# Nanobody mutations against an MgtE intracellular domain-containing protein

The starting design was a 113-residue nanobody modelled against a helical surface of a magnesium transporter MgtE intracellular domain-containing protein from Candidatus Woesebacteria. All structures and binding effects described here were predicted, not measured.

Target sequence: MSKLFYDHLITLDNLEREISKITETPEEKEEIWQIIDEMVHHRVLGCILDRLPKEHHHQFLSLFYECPYDEKILQFIEELVEDDIEDLIKKETKVFSQEILQEIFRKG

Starting nanobody: QVQLVESGGGLVQPGRSLRLSCAASGYTSSIYDMAWYRQAPGKQRELVASIVGYDDTSYADSVKGRFTISRDNGKNTVYLQMNSLKPEDTAVYYCNVVGMPYWGQGTQVTVSS

A model of the two together, with the target as the first chain:
């Protein structure tokens, strides 16, 4: 299991519990979590790249490729982005989590 | 599980062009965050070009202006158009989803006089 530089900003425990209640097999649960992980990753990348000046996109993506868990990646972003990028990531993933929870509760 | 198959490599003379293809198969929800990487003999694999989000492309300085990454969502395929090839572009080229740790066999590009 790979660690990523933004993992400490993400909390999905409620979603994990609710997905466990509606899935019947470990294989089904894992498949759903892979999809969720891909969606979270895509949204986090979007938050960062929408705000990072374009001339720095390649360098960011190279740093991420070379050492995806390196805490210096977040420092690099924060020095170049005026917005509070950590807060934006937390808000985006919370909104995403709430959207999925509402879908689960609508059917439950 | 995602399966990514690179193709289009070959042996070419300097100054010529090649077009690499990266076909995604199996279940995958996203070709929206894709990149091309390369690994020359004895060197570490490096990021060459990326296409993220809807049209956000970026390139290594060494290939900027010569390489173009593009995507065909209808075919789940990402391309790397490589023009004005140089001997230093010789490498195995790989595609992958940004942040994914799994790698295919890649496609060999050899630029030799």
């Amino acid at each position: 299991m790979s660690k990523l530089f933004y993992d400490h900003l993400i909390t999905l425990d409620n979603l994990e519990r609710e997905i466990s209640k509606i899935t019947e097999t470990p294989e089904e649960k894992e498949e759903i979590w892979q999809i969720i992980d891909e969606m979270v990753h895509h949204r986090v990348l979007g938050c960062i790249l929408d705000r990072l000046p374009k001339e720095h996109h390649h360098q960011f993506l190279s740093l991420f490729y070379e050492c995806p868990y390196d805490e210096k990646i977040l420092q690099f972003i924060e020095e170049l982005v005026e917005d509070d990028i950590e807060d934006l990531i937390k808000k985006e993933t919370k909104v995403f989590s709430q959207e999925i929870l509402q879908e689960i509760f609508r059917k439950g | 599980q995602v399966q990514l198959v690179e193709s289009g490599g070959g042996l070419v003379q300097p100054g010529r062009s090649l077009r690499l293809s990266c076909a995604a198969s199996g279940y995958t929800s996203s070709i929206y965050d894709m990149a091309w990487y390369r690994q020359a003999p004895g060197k570490q694999r490096e990021l060459v070009a990326s296409i993220v989000g809807y049209d956000d492309t970026s390139y290594a300085d060494s290939v900027k202006g010569r390489f173009t990454i593009s995507r065909d969502n209808g075919k789940n395929t990402v391309y790397l158009q490589m023009n004005s090839l140089k001997p230093e572009d010789t490498a195995v080229y790989y595609c992958n989803v940004v942040g994914m740790p799994y790698w295919g066999q890649g496609t060999q590009v050899t630029v030799s006089s």

Numbering is sequential along each chain and follows no antibody scheme. In CDR1, Tyr27, Ser29 and Asp33 hydrogen-bonded to target Gln34, Glu38 and His42, respectively. In CDR2, Val52 lay against target Leu49 and Asp56 formed a salt bridge with target Lys54, while Val98 of CDR3 met target Leu45 and Phe64. The framework also took part: Tyr37, Arg45 and Trp103 surrounded target Tyr65, and Leu47 rested on target His58, Leu61 and Ser62.

## Y54E and Y59F

With Y54E and Y59F in CDR2, the nanobody was predicted to bind more tightly, and this mutant became the parent sequence. Position 54 had no lasting target contact as tyrosine or glutamate, and position 59 only grazed target His58 with or without its hydroxyl. The contacts did not explain the gain.

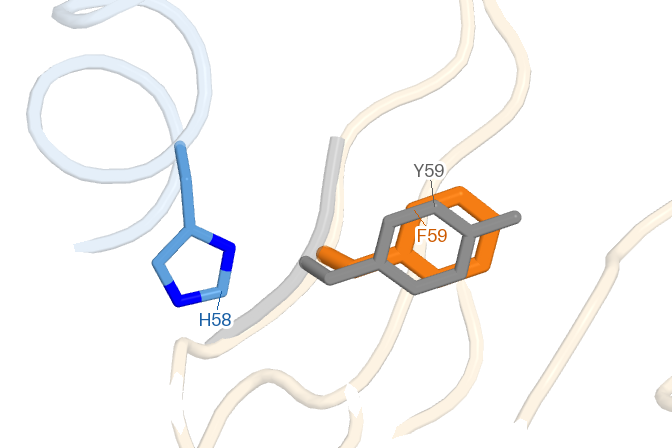
Y59F beside target His58, with the old side chain in gray, the new one in orange and target residues in blue. The close-ups each come from a single predicted structure, whose polar contacts are dashed; the text follows the consensus of the predictions, so the two can differ.

## D33Y and V98L

The D33Y and V98L mutant scored far below the parent sequence. Asp33 had contacted target His42 and Leu45, and Val98 had combined nonpolar packing with a backbone hydrogen bond to target His41. The mutant could not be placed reliably, perhaps because larger side chains crowded the area around target Leu45.

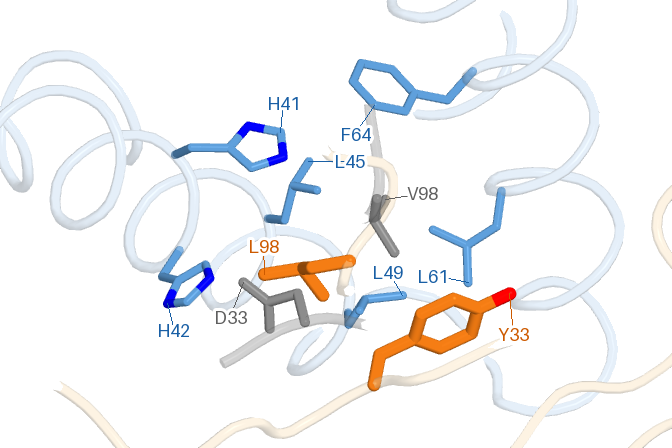
V98L and D33Y with target His41, His42, Leu45 and Phe64.

## T28E and F59L

Predicted affinity fell sharply with T28E and F59L, and the model found no dependable pose. Thr28 in CDR1 had made no stable contact and Phe59 had only brushed target His58, so lost contacts offered little explanation.

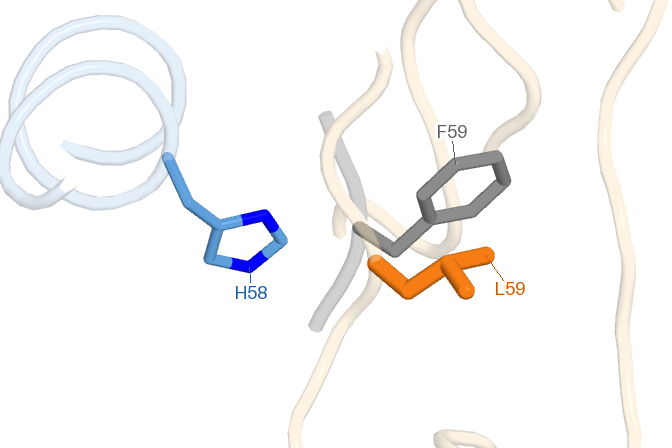
F59L near target His58.

## T28A and D33Y

Pairing T28A with D33Y made the nanobody far less likely to bind, by the model. Again no reliable pose emerged. Thr28 had no steady contact to lose, whereas Asp33 had hydrogen-bonded to target His42. Tyr33, common to this mutant and the V98L pairing, was the likelier cause, though it was never tested alone.

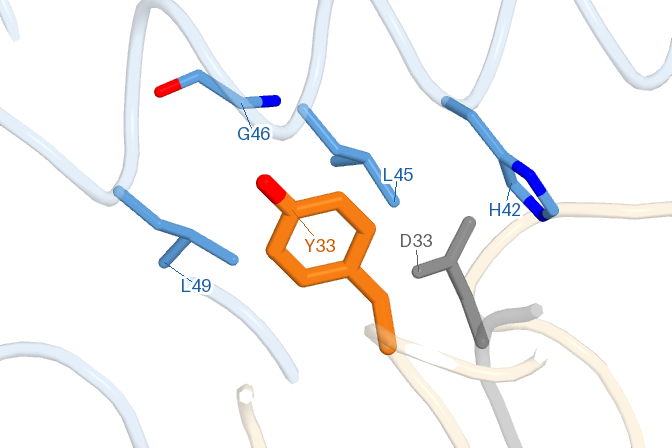
D33Y with target His42, Leu45, Gly46 and Leu49.

## D33N and V98I

The mutant carrying D33N and V98I was predicted to bind more weakly. Neutral Asn33 kept the hydrogen bond to target His42, and Ile98 kept the one to target His41, but neither packed against target Leu45 any longer; Ile98 reached target Leu61 instead. Nanobody Tyr32 also left target His42. These packing losses may have outweighed a new hydrogen bond from framework Arg45 to target Tyr65.

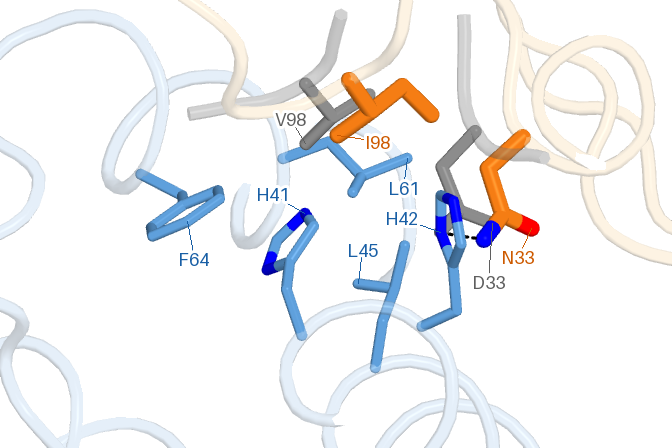
V98I and D33N with target His41, His42, Leu45, Leu61 and Phe64.

## Y32Q and S50Y

Y32Q in CDR1 and S50Y in CDR2 were together predicted to be very harmful, leaving the pose uncertain. Glutamine removed an aromatic ring that had rested on target His42, while tyrosine added bulk where Ser50 had just reached target Leu61. Either could have been responsible.

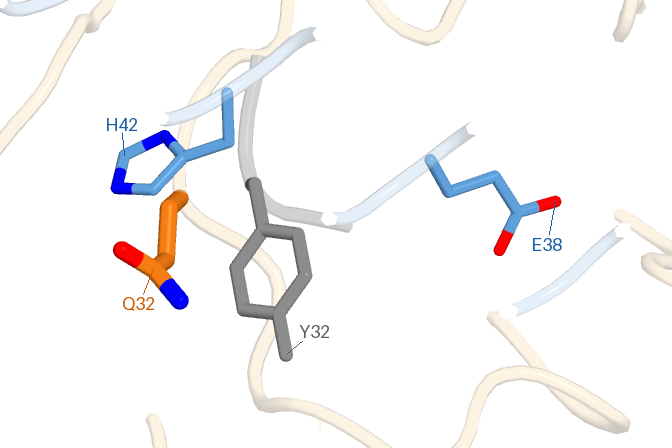
Y32Q near target Glu38 and His42.

## Y32I and D33F

Y32I with D33F scored well below the parent sequence. Ile32 scarcely reached target His42, and Phe33 gave up the hydrogen bond to it while spreading across target His42, Leu45, Gly46 and Leu49. Meanwhile CDR2 lost its packing on target Leu49 and hydrogen bonds to target Lys54 and His57. The ring at 33 may have gained its contacts at that loop's expense.

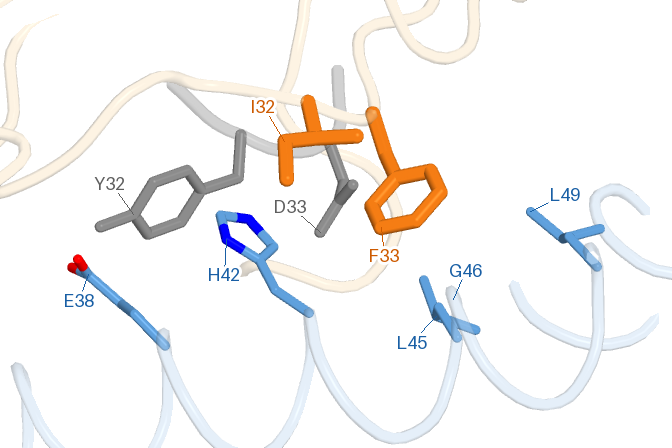
D33F and Y32I with target His42, Leu45, Gly46 and Leu49.

## Y27K and F59H

Y27K and F59H were predicted to be harmless but brought no gain, so the parent sequence stayed. Tyr27 had only skimmed target Gln34 in the parent, and Lys27 skimmed target Glu31 without forming a salt bridge. His59, like Phe59, hardly met target His58. Exchanging such marginal contacts apparently mattered little.

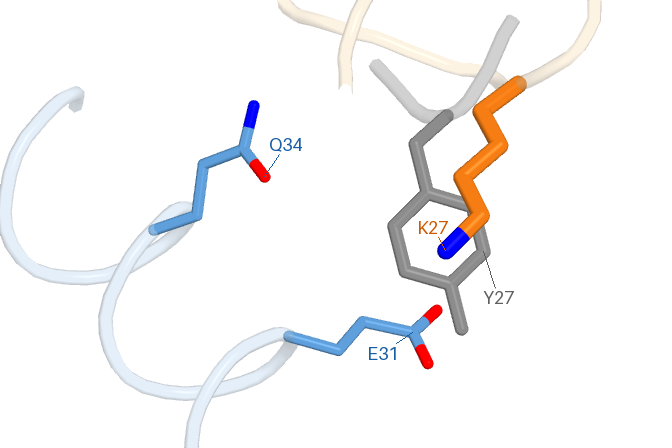
Y27K near target Glu31 and Gln34.

## V52P and G99Y

After V52P in CDR2 and G99Y in CDR3, predicted affinity fell steeply and no trustworthy pose remained. Val52 had covered target Leu49, and Gly99 had lightly touched target Leu4, His41 and Phe64. Proline may have distorted CDR2, or tyrosine may have lacked room where glycine had fitted.

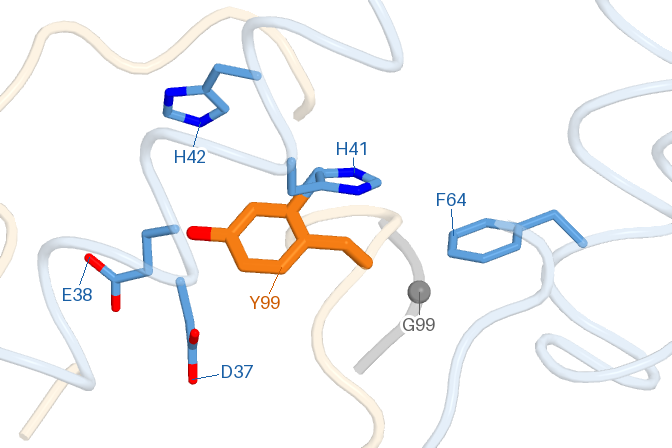
G99Y with target Asp37, Glu38, His41, His42 and Phe64.

## D56E and G99P

The model rated the D56E and G99P mutant much less likely to bind, and could not settle on its placement. Asp56 had paired with target Lys54 and hydrogen-bonded to target His57; glutamate kept the charge but lengthened its reach. A second poor result on replacing Gly99 suggested that CDR3 needed its small size or flexibility, although neither mutant isolated it.

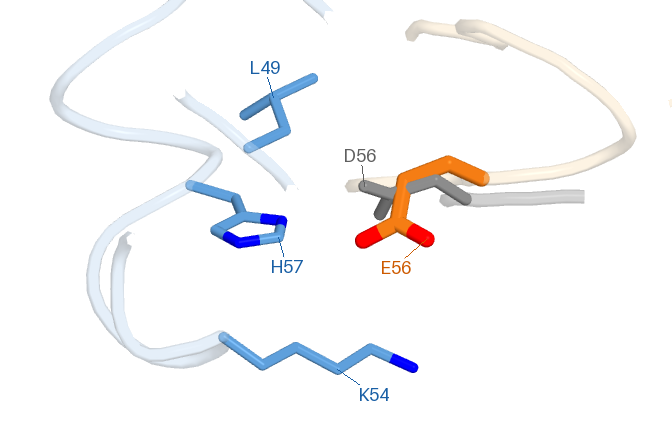
D56E with target Leu49, Lys54 and His57.

## D33I and M100F

Predicted affinity rose with D33I and M100F, and this mutant became the parent sequence. The pose shifted. Ile33 extended the packing of Asp33 to target Gly46 and Leu49, a stretch suited to a nonpolar side chain, and made a backbone hydrogen bond with target His42. Phe100 in CDR3 lay against target Glu38 and His42, where methionine had found no steady contact.

Nanobody Tyr32 gained packing on target Gly46 and hydrogen bonds with target His42 and Asp50. These additions seemed to outweigh the loss of CDR2 hydrogen bonds to target Lys54 and His57 and of framework packing on target Ser62. Neither mutation could be credited alone.

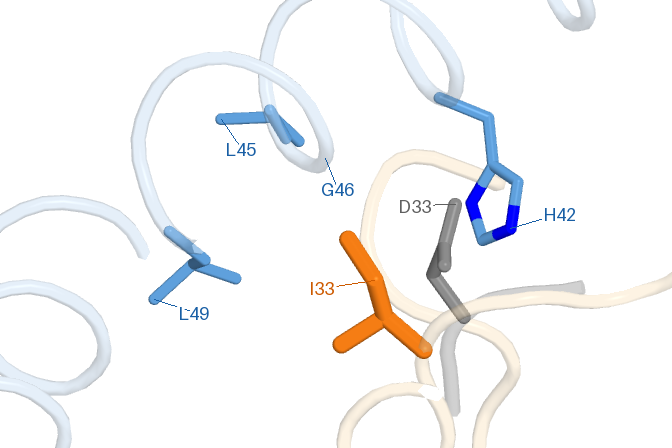
D33I with target His42, Leu45, Gly46 and Leu49.

## S29R and Y102F

With S29R in CDR1 and Y102F in CDR3, the nanobody was predicted to bind much more weakly. Arg29 only brushed target Met39, as serine had. Tyr102 had packed against and hydrogen-bonded to target Glu38, but Phe102 held no stable contact, suggesting that the hydroxyl had anchored the ring. Backbone hydrogen bonds from Ile33 to target His42 and from framework Ala60 to target His58 also disappeared.

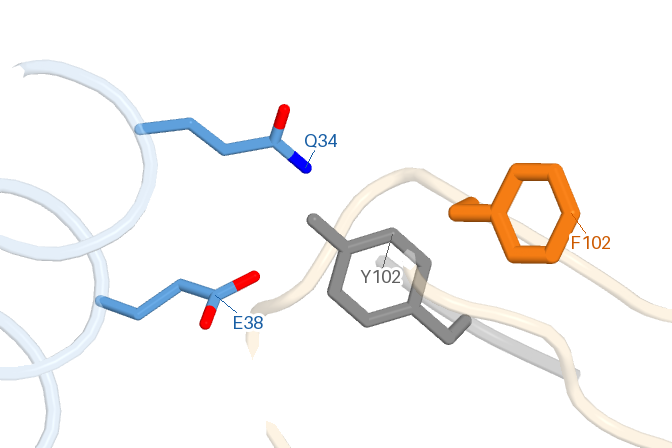
Y102F near target Gln34 and Glu38.

## Y32K and F100D

The Y32K and F100D mutant scored below the parent sequence. Lys32 formed a salt bridge with target Asp50 but lost the tyrosine's hold on target His42. Asp100 hydrogen-bonded to that histidine, yet put a negative charge beside target Glu38, where Phe100 had packed. Repulsion, along with Ile33 and Val98 losing their hydrogen bonds to target His42, plausibly outweighed the new ion pair.

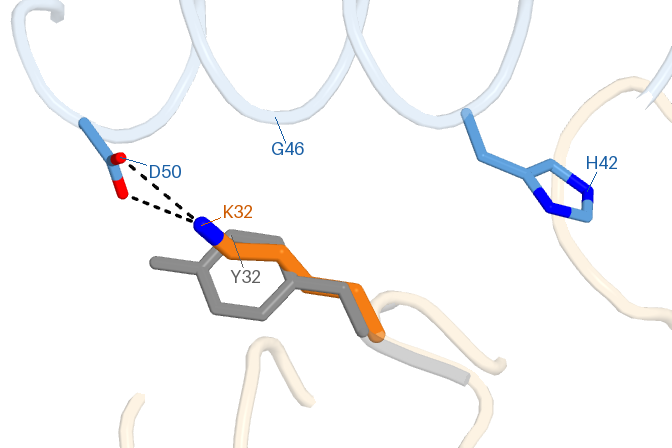
Y32K with target His42, Gly46 and Asp50.

## I33N and P101Y

In combination, I33N and P101Y were predicted to be severely harmful, and no credible pose was found. Polar asparagine was probably a poor substitute for Ile33 over target Leu45 and Leu49, consistent with the earlier Asn33 mutant. Replacing Pro101, which had rested on target Glu38, may also have reshaped CDR3.

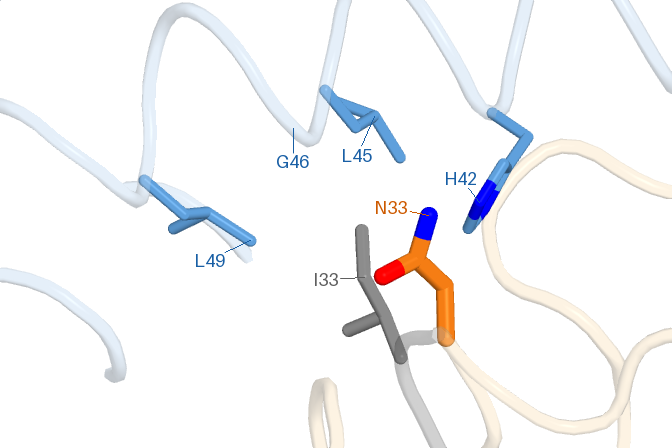
I33N with target His42, Leu45, Gly46 and Leu49.

## I31S and S58N

I31S in CDR1 and S58N in CDR2 left the nanobody less likely to bind, by the model. Position 31 only grazed target His42 either way. Asn58 turned the serine's faint contacts into a hydrogen bond with target Lys54 and packing on target His57 and His58, and nearby CDR2 and framework residues gained contacts too. However, Tyr32 lost its hydrogen bonds to target His42 and Asp50 and its packing on target Gly46, which apparently cost more.

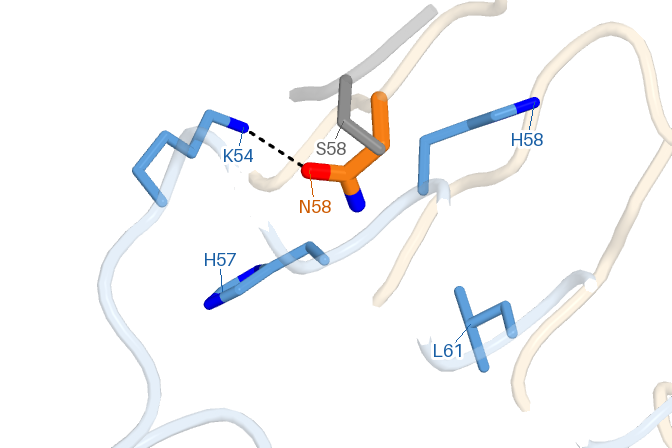
S58N with target Lys54, His57, His58 and Leu61.

## F59S and Y102M

Predicted affinity fell with F59S and Y102M. Ser59 stayed in slight contact with target His58, while Met102, lacking a hydroxyl, let go of target Glu38 as Phe102 had. Val98 gained contacts with target His41 and Phe64, but Tyr32 and Ile33 lost their backbone hydrogen bonds to target His42, which may have added to the decline.

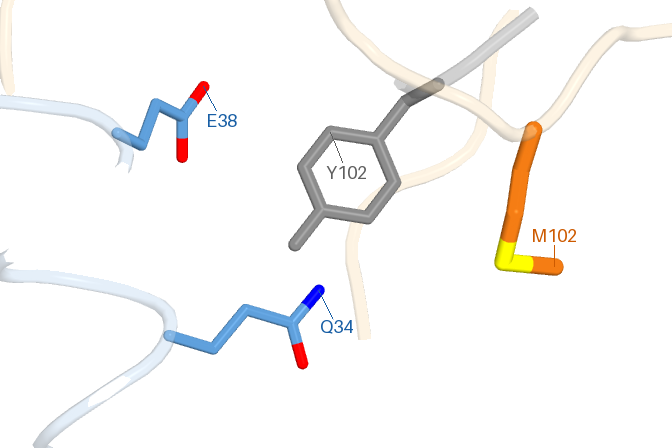
Y102M near target Gln34 and Glu38.

## The final design and what the target favors

The best design overall carried D33I, Y54E, Y59F and M100F. It scored far above the starting nanobody, with a moderately confident predicted interface.

Final nanobody: QVQLVESGGGLVQPGRSLRLSCAASGYTSSIYIMAWYRQAPGKQRELVASIVGEDDTSFADSVKGRFTISRDNGKNTVYLQMNSLKPEDTAVYYCNVVGFPYWGQGTQVTVSS

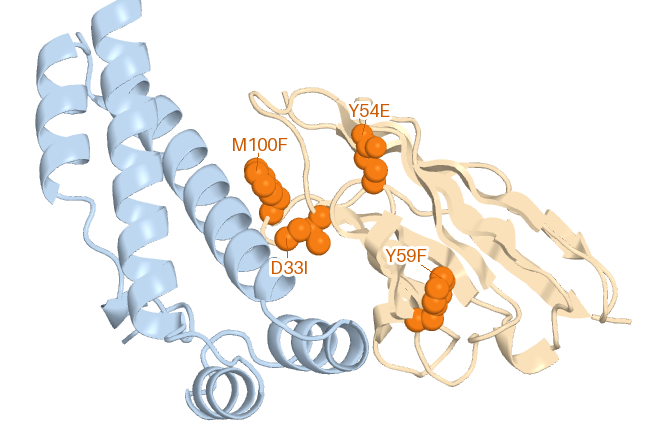
The final complex, with the target in pale blue, the nanobody in pale orange and side chains that differ from the start as orange spheres.

The predictions favored a grip centered on target His42, held by nanobody Tyr32, Ile33, Val98 and Phe100. Position 33 did best with a medium, branched nonpolar side chain over target Leu45, Gly46 and Leu49, and position 32 with a tyrosine that could both pack and hydrogen-bond to target Asp50. Around target Glu38, the favored arrangement was an uncharged ring at 100, proline at 101 and a hydroxyl-bearing ring at 102. Val52 on target Leu49, Asp56 by target Lys54, and the framework on target His58, Leu61 and Tyr65 completed the interface.

Because mutations came in pairs, these preferences remained inferences. The predictions argued against aromatic rings or asparagine at 33, negative charge next to target Glu38, replacing Tyr32, Gly99 or Tyr102, and gaining CDR2 contacts at the cost of the CDR1 hold on target His42.